# Side-chain substitutions in a nanobody against a MarR-type protein

How does a binder cover greasy patches on a helix without stranding the charges beside them? The target here, an HTH MarR-type domain-containing protein from Enterococcaceae, poses that problem with leucines and valines set among acidic and basic side chains. Every structure and binding outcome below is computed, with no measured affinity behind it.

Target: MTFAEEAERELMQLLVQNRHGAFSKIEKSSKGANIVIKVLDRLGEPTNPKQLAETLNLSTARIAAVLGNLEKRGLISRTMDPDDRRRINVSLTDSGRKAAKAEKQEMRNKIIRVFELMGEDDTKKYLELTVKFVDYSKKLSMEGESDQ

Starting nanobody: EVQLVESGGGVVQPGGSLRLSCAASGFTIKHNYLYWYRQAAGIERELIAAIWKTGELTYVDSVKGRFTISRDNSENTMYLQMNSLRAEDTGLYYCAREPLFFDGGFFFAFKHISWGQGTLVTVSS

In silico complex, binder last:
């Protein structure tokens, strides 16, 4: 077994443990609504239901149900694309942005406390290595798309 | 509102140079993946240059050594310096950005590319 195979196994064990513990409680909303709001806030521009489904790895039926709920609650709006009336643009309302900020602030506070406990040197190293990991993952994903 | 506006395209002779600019608004380029794509007639857009979060620069083989991608974070602007231009470099050039998300203790790129309108580069004698 190579070091990379061992590391992948260890990483998967850590992810499973976090899914069933306190992480699971924090990320389980009664609906998928919170993750959709977070994604729309982070994008900063309208998107469409198909792209949301692909990004979140959810079925189109599941995304449609979530968007319907959010729209009923006044947290998003769905409008026709002015350049292509067959497309639907999804964006946050003012209420949706407020909800996203409240959730972001709570998570932000927790992450800040974690970094304080890690200390400056370990935090800088963690961030450096994490960015490196994400970049390689992205490069490999884009290479696969080019071959297709 | 996220906007990317390309400029600097034009008609140039083979062997010539052009500098493309991509002015960004509604987001900070420093915290995004940054790309240049090009599209020749009858062909899909192809990625030709990228700035990665580590600061690493990558290029497709056909432009390596001739094109240089760069950015100026203070002007929120990305550039593509194109030297030794060839006829096959003719096409519509788009700048693009892709945001990064944090989930489950890891950063993930959200597959949502924002595009400019494109600037035309024509290489002909």
């Amino acid at each position: 077994m190579t070091f990379a195979e061992e590391a992948e196994r260890e990483l998967m064990q850590l992810l499973v443990q976090n899914r069933h513990g306190a992480f699971s409680k924090i990320e389980k909303s009664s609906k998928g609504a919170n993750i959709v709001i977070k994604v729309l806030d982070r994008l900063g521009e309208p998107t469409n239901p198909k792209q949301l489904a692909e990004t979140l790895n959810l079925s189109t039926a599941r995304i449609a149900a979530v968007l319907g709920n959010l729209e009923k609650r006044g947290l998003i709006s769905r409008t026709m694309d002015p350049d292509d009336r067959r497309r639907i643009n999804v964006s946050l309302t003012d209420s949706g942005r407020k909800a996203a900020k409240a959730e972001k602030q709570e998570m932000r506070n927790k992450i800040i406390r974690v970094f304080e406990l890690m200390g400056e040197d370990d935090t800088k190293k963690y961030l450096e290595l994490t960015v490196k990991f994400v970049d390689y993952s992205k490069k490999l994903s884009m290479e696969g798309e080019s071959d297709q | 509102e996220v906007q990317l506006v390309e400029s600097g395209g034009g008609v140039v002779q083979p062997g010539g140079s052009l500098r493309l600019s991509c002015a960004a608004s509604g987001f900070t380029i420093k915290h995004n993946y940054l790309y240049w794509y090009r599209q020749a007639a009858g062909i899909e857009r192809e990625l030709i240059a990228a700035i990665w979060k580590t600061g690493e620069l990558t290029y497709v083989d056909s432009v390596k050594g001739r094109f240089t991608i760069s950015r100026d974070n203070s002007e929120n602007t990305m550039y593509l310096q194109m030297n030794s231009l060839r006829a096959e470099d003719t096409g519509l050039y788009y700048c693009a950005r892709e945001p990064l998300f944090f989930d489950g203790g890891f950063f993930f790129a959200f597959k949502h590319i924002s595009w400019g309108q494109g600037t035309l580069v024509t290489v002909s004698s």

Numbering runs sequentially along each chain and follows no antibody scheme. Each step alters the current lead, the best nanobody so far, in its binding loops (CDR1 to CDR3).

## Step 1: Phe101→Leu + Phe107→Leu

With these substitutions, the complex is predicted to form less readily. In CDR3, Phe101 rests against target Arg42, and Phe107 against target Leu127, Thr130 and Val134. Leucine is hydrophobic but smaller. The variant has no reliable modelled placement, so the cause is unclear.

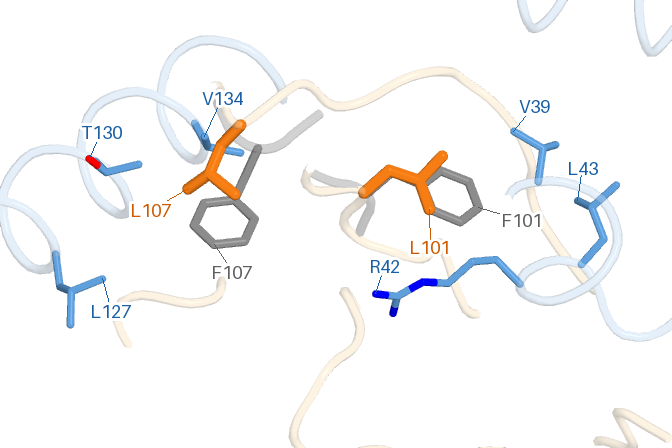
Phe101→Leu and Phe107→Leu near target Arg42, Thr130 and Val134, with old side chains gray, new ones orange and target residues blue. Each close-up shows one of several predicted models, with close polar atoms joined by dashes; a bond that most other predictions lack is treated as absent in the text.

## Step 2: Lys53→Pro + Lys111→Gly

This binder is expected to underperform the current lead. The backbone of Lys53 in CDR2 hydrogen-bonds to target Asp135. Lys111 in CDR3 makes a backbone bond to target Gln51 and a salt bridge to target Glu145. Proline lacks a backbone NH and glycine adds flexibility, so either could unsettle its loop.

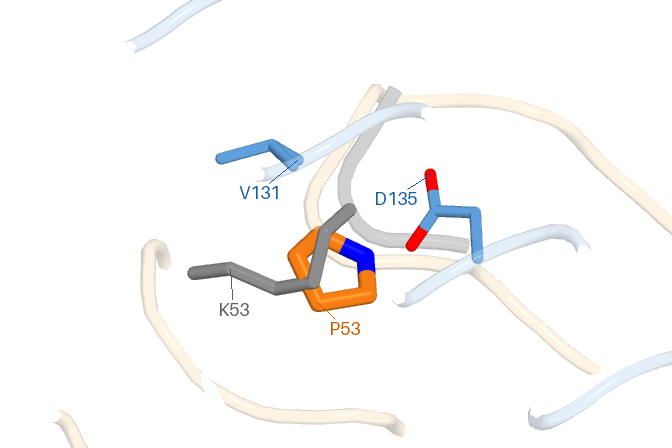
Lys53→Pro beside target Val131 and Asp135.

## Step 3: Trp52→Gln

According to the structural model, Trp52→Gln decreases binding. This CDR2 tryptophan lies across target Asp135, Lys138, Lys139 and Met142. Its broad ring suits methionine and the hydrocarbon stems of lysines, which a smaller, polar glutamine probably covers poorly.

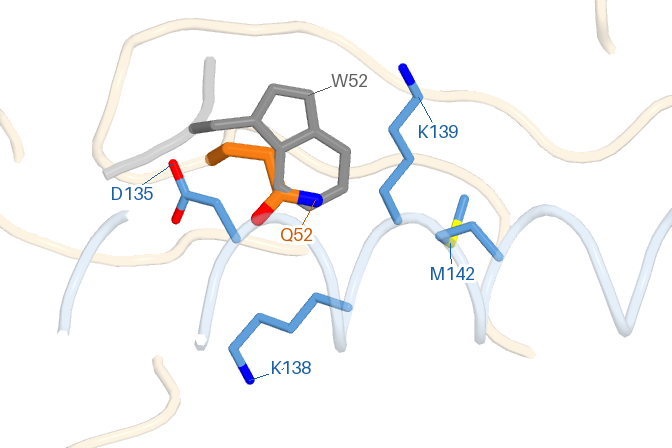
Trp52→Gln facing target Asp135, Lys138, Lys139 and Met142.

## Step 4: Trp52→Ser + His112→Phe

Relative to the current lead, this pair seems to disfavor complex formation in the model. Serine offers little of tryptophan's surface. In CDR3, His112 touches target Leu43 and Gln51 and hydrogen-bonds to target Glu45, a bond a phenyl ring cannot make. Either loss may matter.

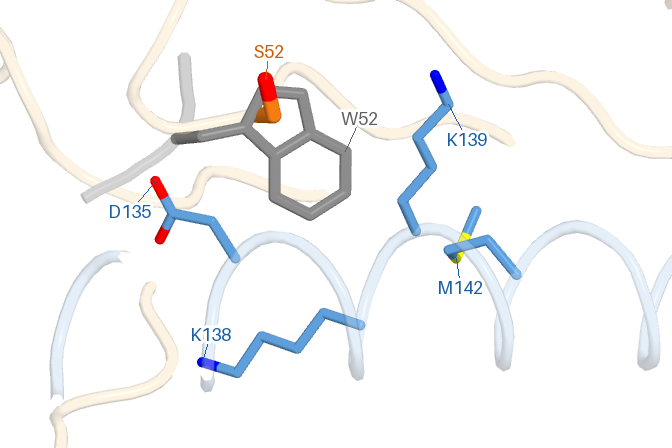
Trp52→Ser beside target Asp135, Lys138, Lys139 and Met142.

## Step 5: Lys53→Pro + Thr58→Asp + Asp103→Phe

Upon these substitutions, the modelled complex forms less readily. Thr58 in CDR2 only grazes target Lys139, and Asp103 in CDR3 has no consistent partner. Proline may disturb the backbone bond to target Asp135, but its effect is not isolated.

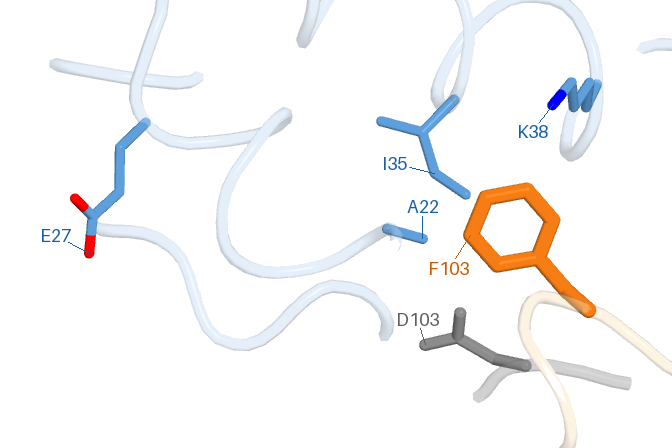
Asp103→Phe near target Ala22, Glu27, Ile35 and Lys38.

## Step 6: Trp52→Arg

The binder with Trp52→Arg is predicted to fall short of the current lead. Arginine is large, but brings positive charge toward target Lys138 and Lys139. Like glutamine and serine, it lacks an aromatic ring, plausibly their shared problem.

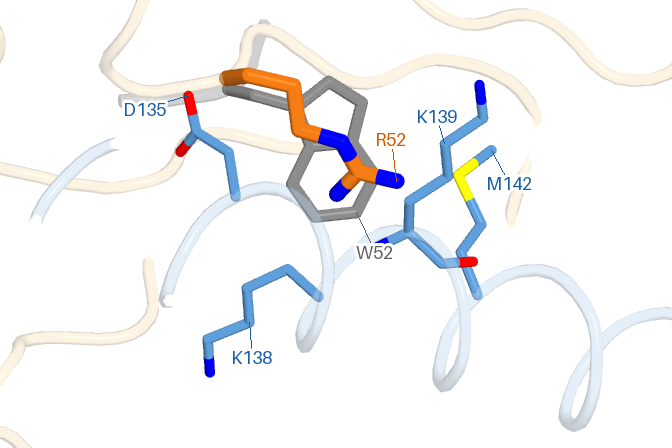
Trp52→Arg among target Asp135, Lys138, Lys139 and Met142.

## Step 7: Tyr35→Arg + Arg97→Gly + Ser114→Met

In the structural model, this trio decreases binding, so the starting design remains the current lead. Tyr35 in CDR1 leans on target Met142. In CDR3, Arg97 hydrogen-bonds to the target's Leu43 backbone, and Ser114 to its Glu45. Glycine and methionine lack those side-chain donors, which may explain part of the decline.

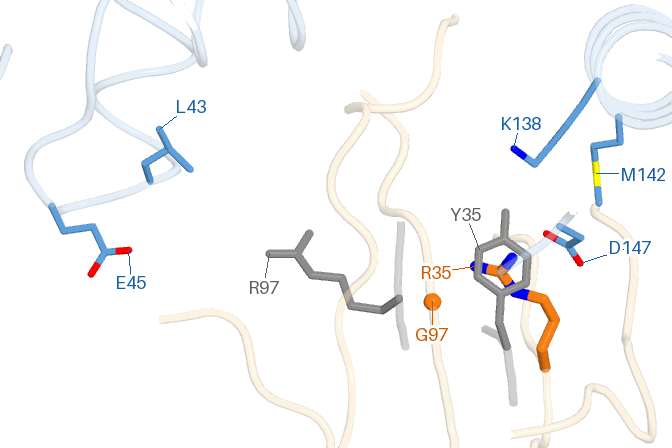
Tyr35→Arg and Arg97→Gly near target Leu43, Glu45 and Met142.

## Step 8: Phe107→Leu + Phe110→Leu + Lys111→Arg

Relative to the current lead, these CDR3 substitutions strongly favor predicted complex formation, and all three carry forward. Leu107 keeps target Thr130 and Val134 while trading Leu127 for Val131. Leu110 retains target Val39 and Leu43, adds Arg42, and makes a backbone hydrogen bond to target Thr55. Arg111 keeps the bond to target Gln51 but loses the salt bridge.

Elsewhere, binder His31 and Tyr33 gain hydrogen bonds to target Arg42 and Val134, respectively. Smaller hydrophobic side chains may let the nanobody settle more snugly, though no single substitution can claim the credit.

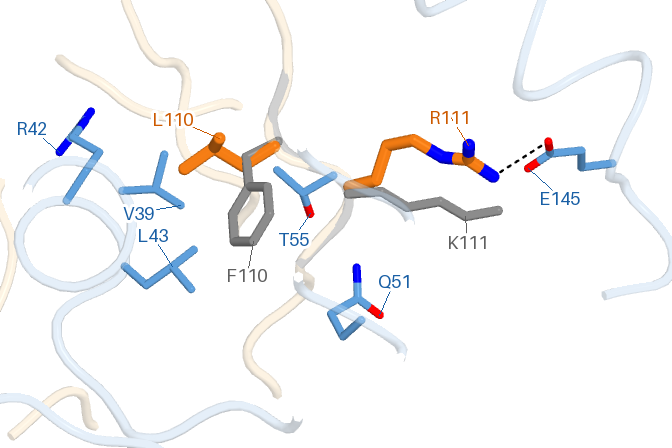
Phe110→Leu and Lys111→Arg with target Val39, Arg42, Leu43, Gln51 and Thr55.

## Step 9: Gly105→Asp + Leu110→Ile

With this pair, the complex is predicted to form far less readily. Gly105 in CDR3 bonds through its backbone to target Tyr126, perhaps in a conformation awkward for aspartate. Isoleucine branches closer to the backbone than leucine and might fit poorly against target Val39 and Leu43. No dependable structure separates these possibilities.

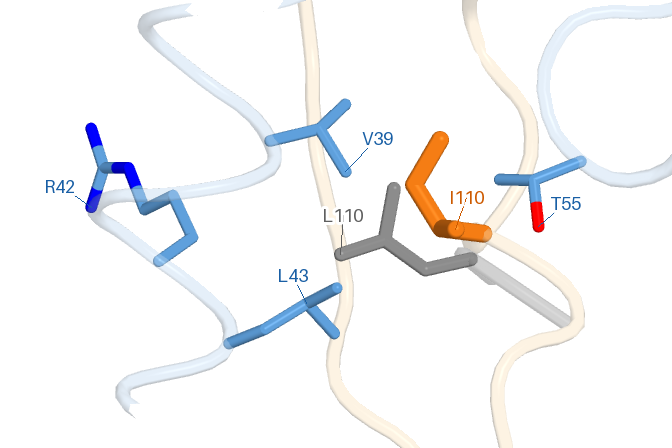
Leu110→Ile against target Val39, Arg42, Leu43 and Thr55.

## Step 10: Leu107→Asn + His112→Tyr

This binder is expected to underperform the current lead by a wide margin. Asparagine puts a polar amide where leucine meets target Val131 and Val134. Tyrosine may be too long to reproduce histidine's hydrogen bond to target Glu45.

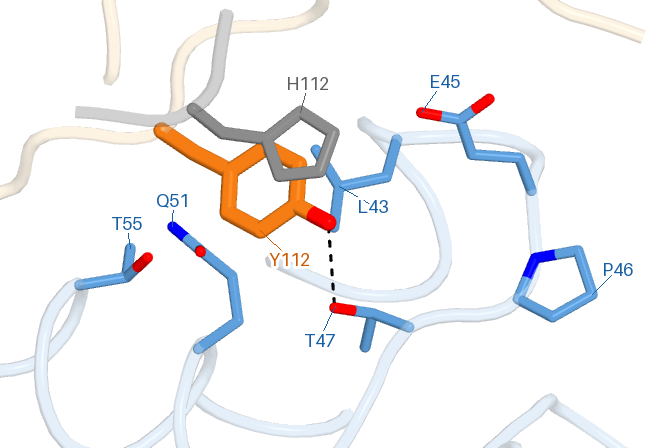
His112→Tyr near target Leu43, Glu45 and Gln51.

## Step 11: Tyr33→Thr + Thr58→Asp + Asp103→Phe

According to the model, these substitutions sharply decrease binding. Tyr33 in CDR1 hydrogen-bonds to target Val134 and Asp135 and lies against Lys138, a reach threonine probably lacks. Thr58 has no stable contact. Asp103 now touches target Ile35 and forms a salt bridge with target Lys38, which phenylalanine cannot preserve.

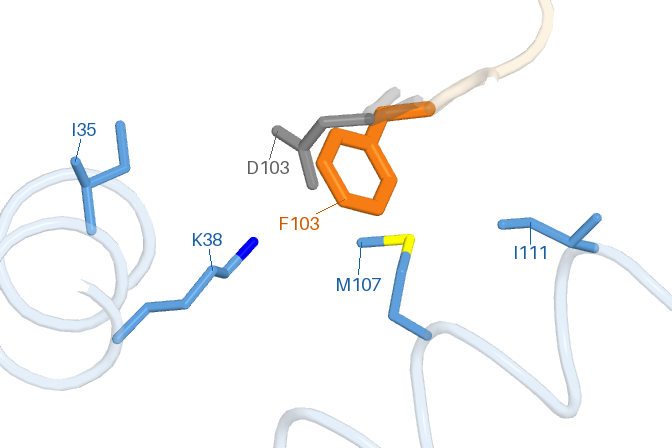
Asp103→Phe beside target Ile35, Lys38, Met107 and Ile111.

## Step 12: Phe101→Leu

Relative to the current lead, Phe101→Leu seems to favor complex formation in the model, and it is kept. Phenylalanine touches target Lys38, Val39 and Arg42, whereas leucine touches only Lys38. Binder Phe108 gains contact with target Ala22, and binder Tyr35 loses target Met142. These contacts do not readily explain the gain. The same substitution belongs to the losing pair in step 1, suggesting that its surroundings matter.

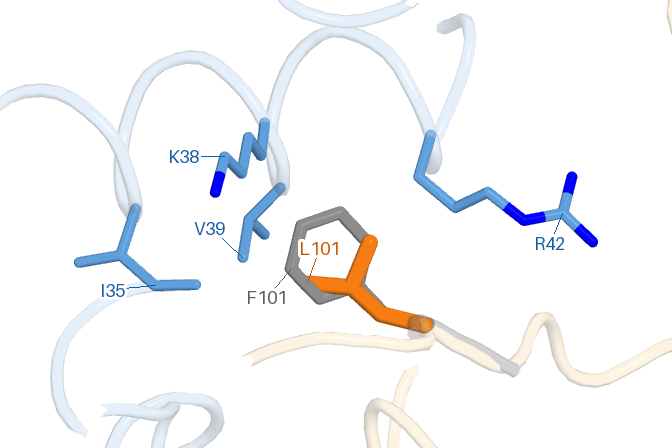
Phe101→Leu near target Ile35, Lys38, Val39 and Arg42.

## Step 13: Asn32→Asp + Arg111→Lys

Upon these substitutions, the predicted complex forms more readily, and both carry forward. Asn32 in CDR1 merely brushes target Arg42, while the similarly sized aspartate forms a salt bridge with it. Arg111 by now only skims target Glu54, and returning to lysine restores the backbone bond to target Gln51. Either could contribute.

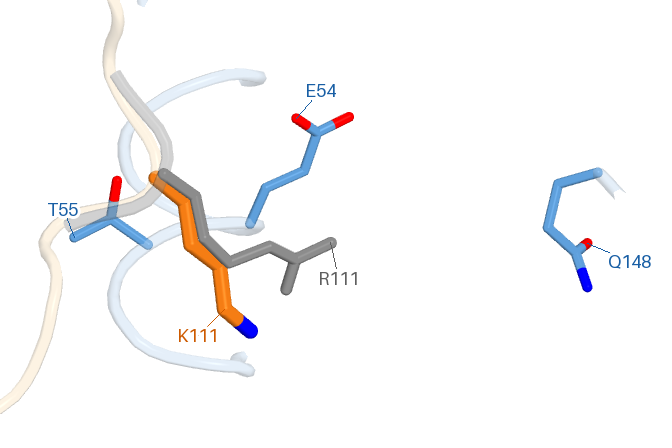
Arg111→Lys near target Glu54, Thr55 and Gln148.

## Step 14: Tyr33→Glu + Phe106→Leu

The binder with this pair is predicted to trail far behind the current lead. Glutamate replaces a hydrogen-bonding ring with negative charge beside target Asp135, inviting repulsion. In CDR3, leucine may not reach target Leu11 and Leu15 as Phe106 does.

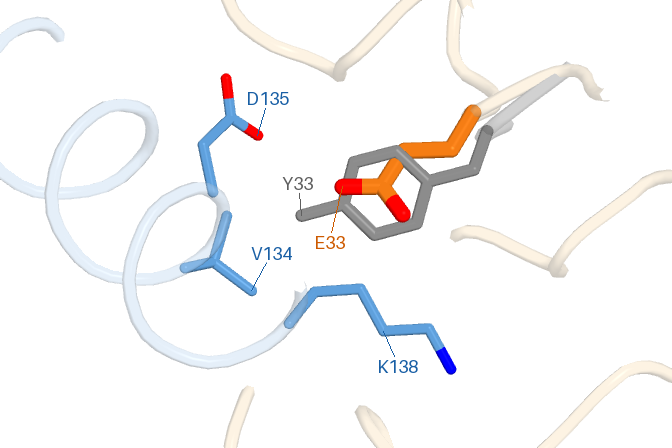
Tyr33→Glu, laid onto the earlier design's pose, beside target Val134, Asp135 and Lys138.

## Step 15: Lys53→Pro

According to the structural model, Lys53→Pro alone greatly decreases binding. Lysine contacts target Val131 and bonds through its backbone to target Asp135, whereas proline hardly meets either. Binder His31, Thr54 and Leu100 also lose contacts, and new ones in CDR3 apparently fail to compensate. The missing backbone NH is a likely cause, consistent with steps 2 and 5.

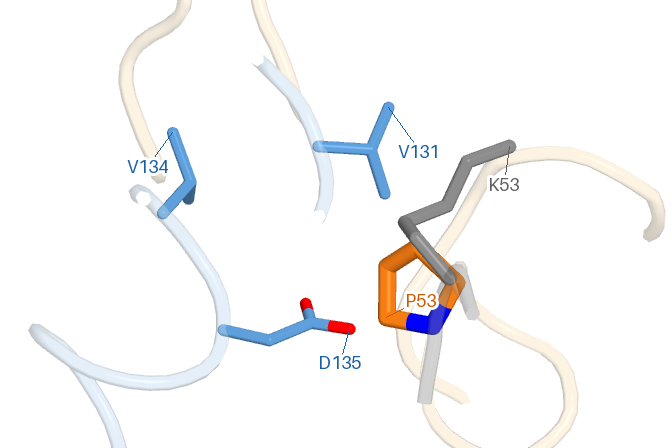
Lys53→Pro facing target Val131, Val134 and Asp135.

## Step 16: Pro99→Ile + Phe102→Tyr

Relative to the current lead, this CDR3 pair is predicted to strongly disfavor complex formation. Pro99 sits against target Arg42 and may brace the loop. Phe102 meets target Ile111 and Tyr126, where an added hydroxyl could be costly to bury. The variant's placement is too uncertain to tell.

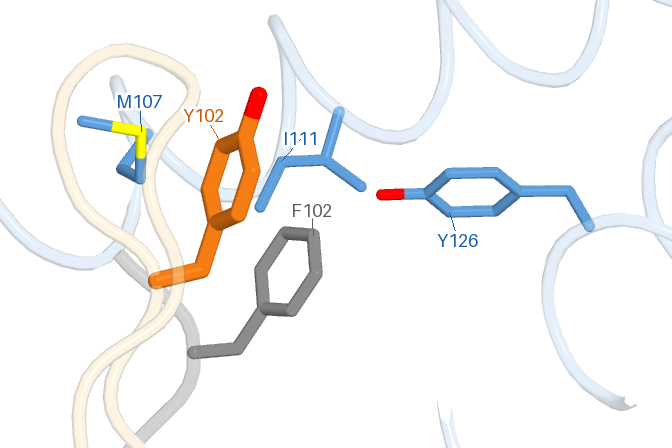
Phe102→Tyr near target Met107, Ile111 and Tyr126.

## The resulting nanobody

The best design comes from step 13 and is predicted to bind far better than the start. It carries Asn32→Asp + Phe101→Leu + Phe107→Leu + Phe110→Leu, with position 111 back at lysine. Confidence in its modelled interface is moderate.

Final sequence: EVQLVESGGGVVQPGGSLRLSCAASGFTIKHDYLYWYRQAAGIERELIAAIWKTGELTYVDSVKGRFTISRDNSENTMYLQMNSLRAEDTGLYYCAREPLLFDGGFLFALKHISWGQGTLVTVSS

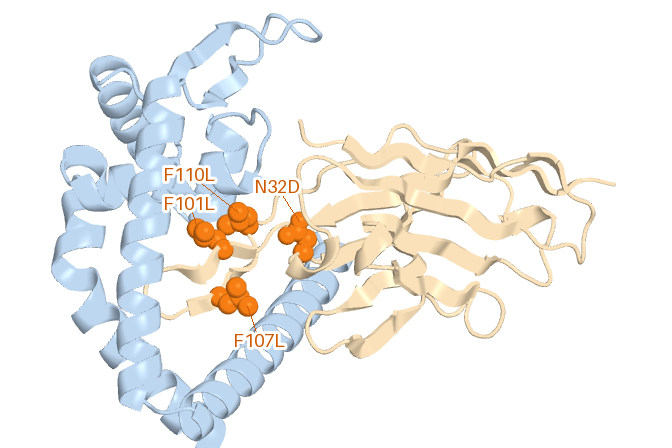
The whole complex, with the target pale blue, the binder pale orange and side chains that differ from the start as orange spheres.

## What this target wants

Along the target helix spanning Val131 to Met142, the predictions favor aromatic rings at binder positions 33 and 52 and a free backbone NH at 53. They also favor acids facing the target's positive charges: binder Asp32, Glu56, Glu98 and Asp103 pair with target Arg42, Lys139, Lys138 and Lys38, respectively.

In CDR3, the favored combination has leucines at 101, 107 and 110, keeps Phe102 and Phe106 on hydrophobic patches, and retains hydrogen bonds from Gly105, Lys111 and His112.

The clearest things to avoid are proline at binder position 53 and polar or charged replacements for Trp52. The predictions also caution against losing Tyr33, making position 107 polar or enlarging His112, though those changes are tested only alongside others.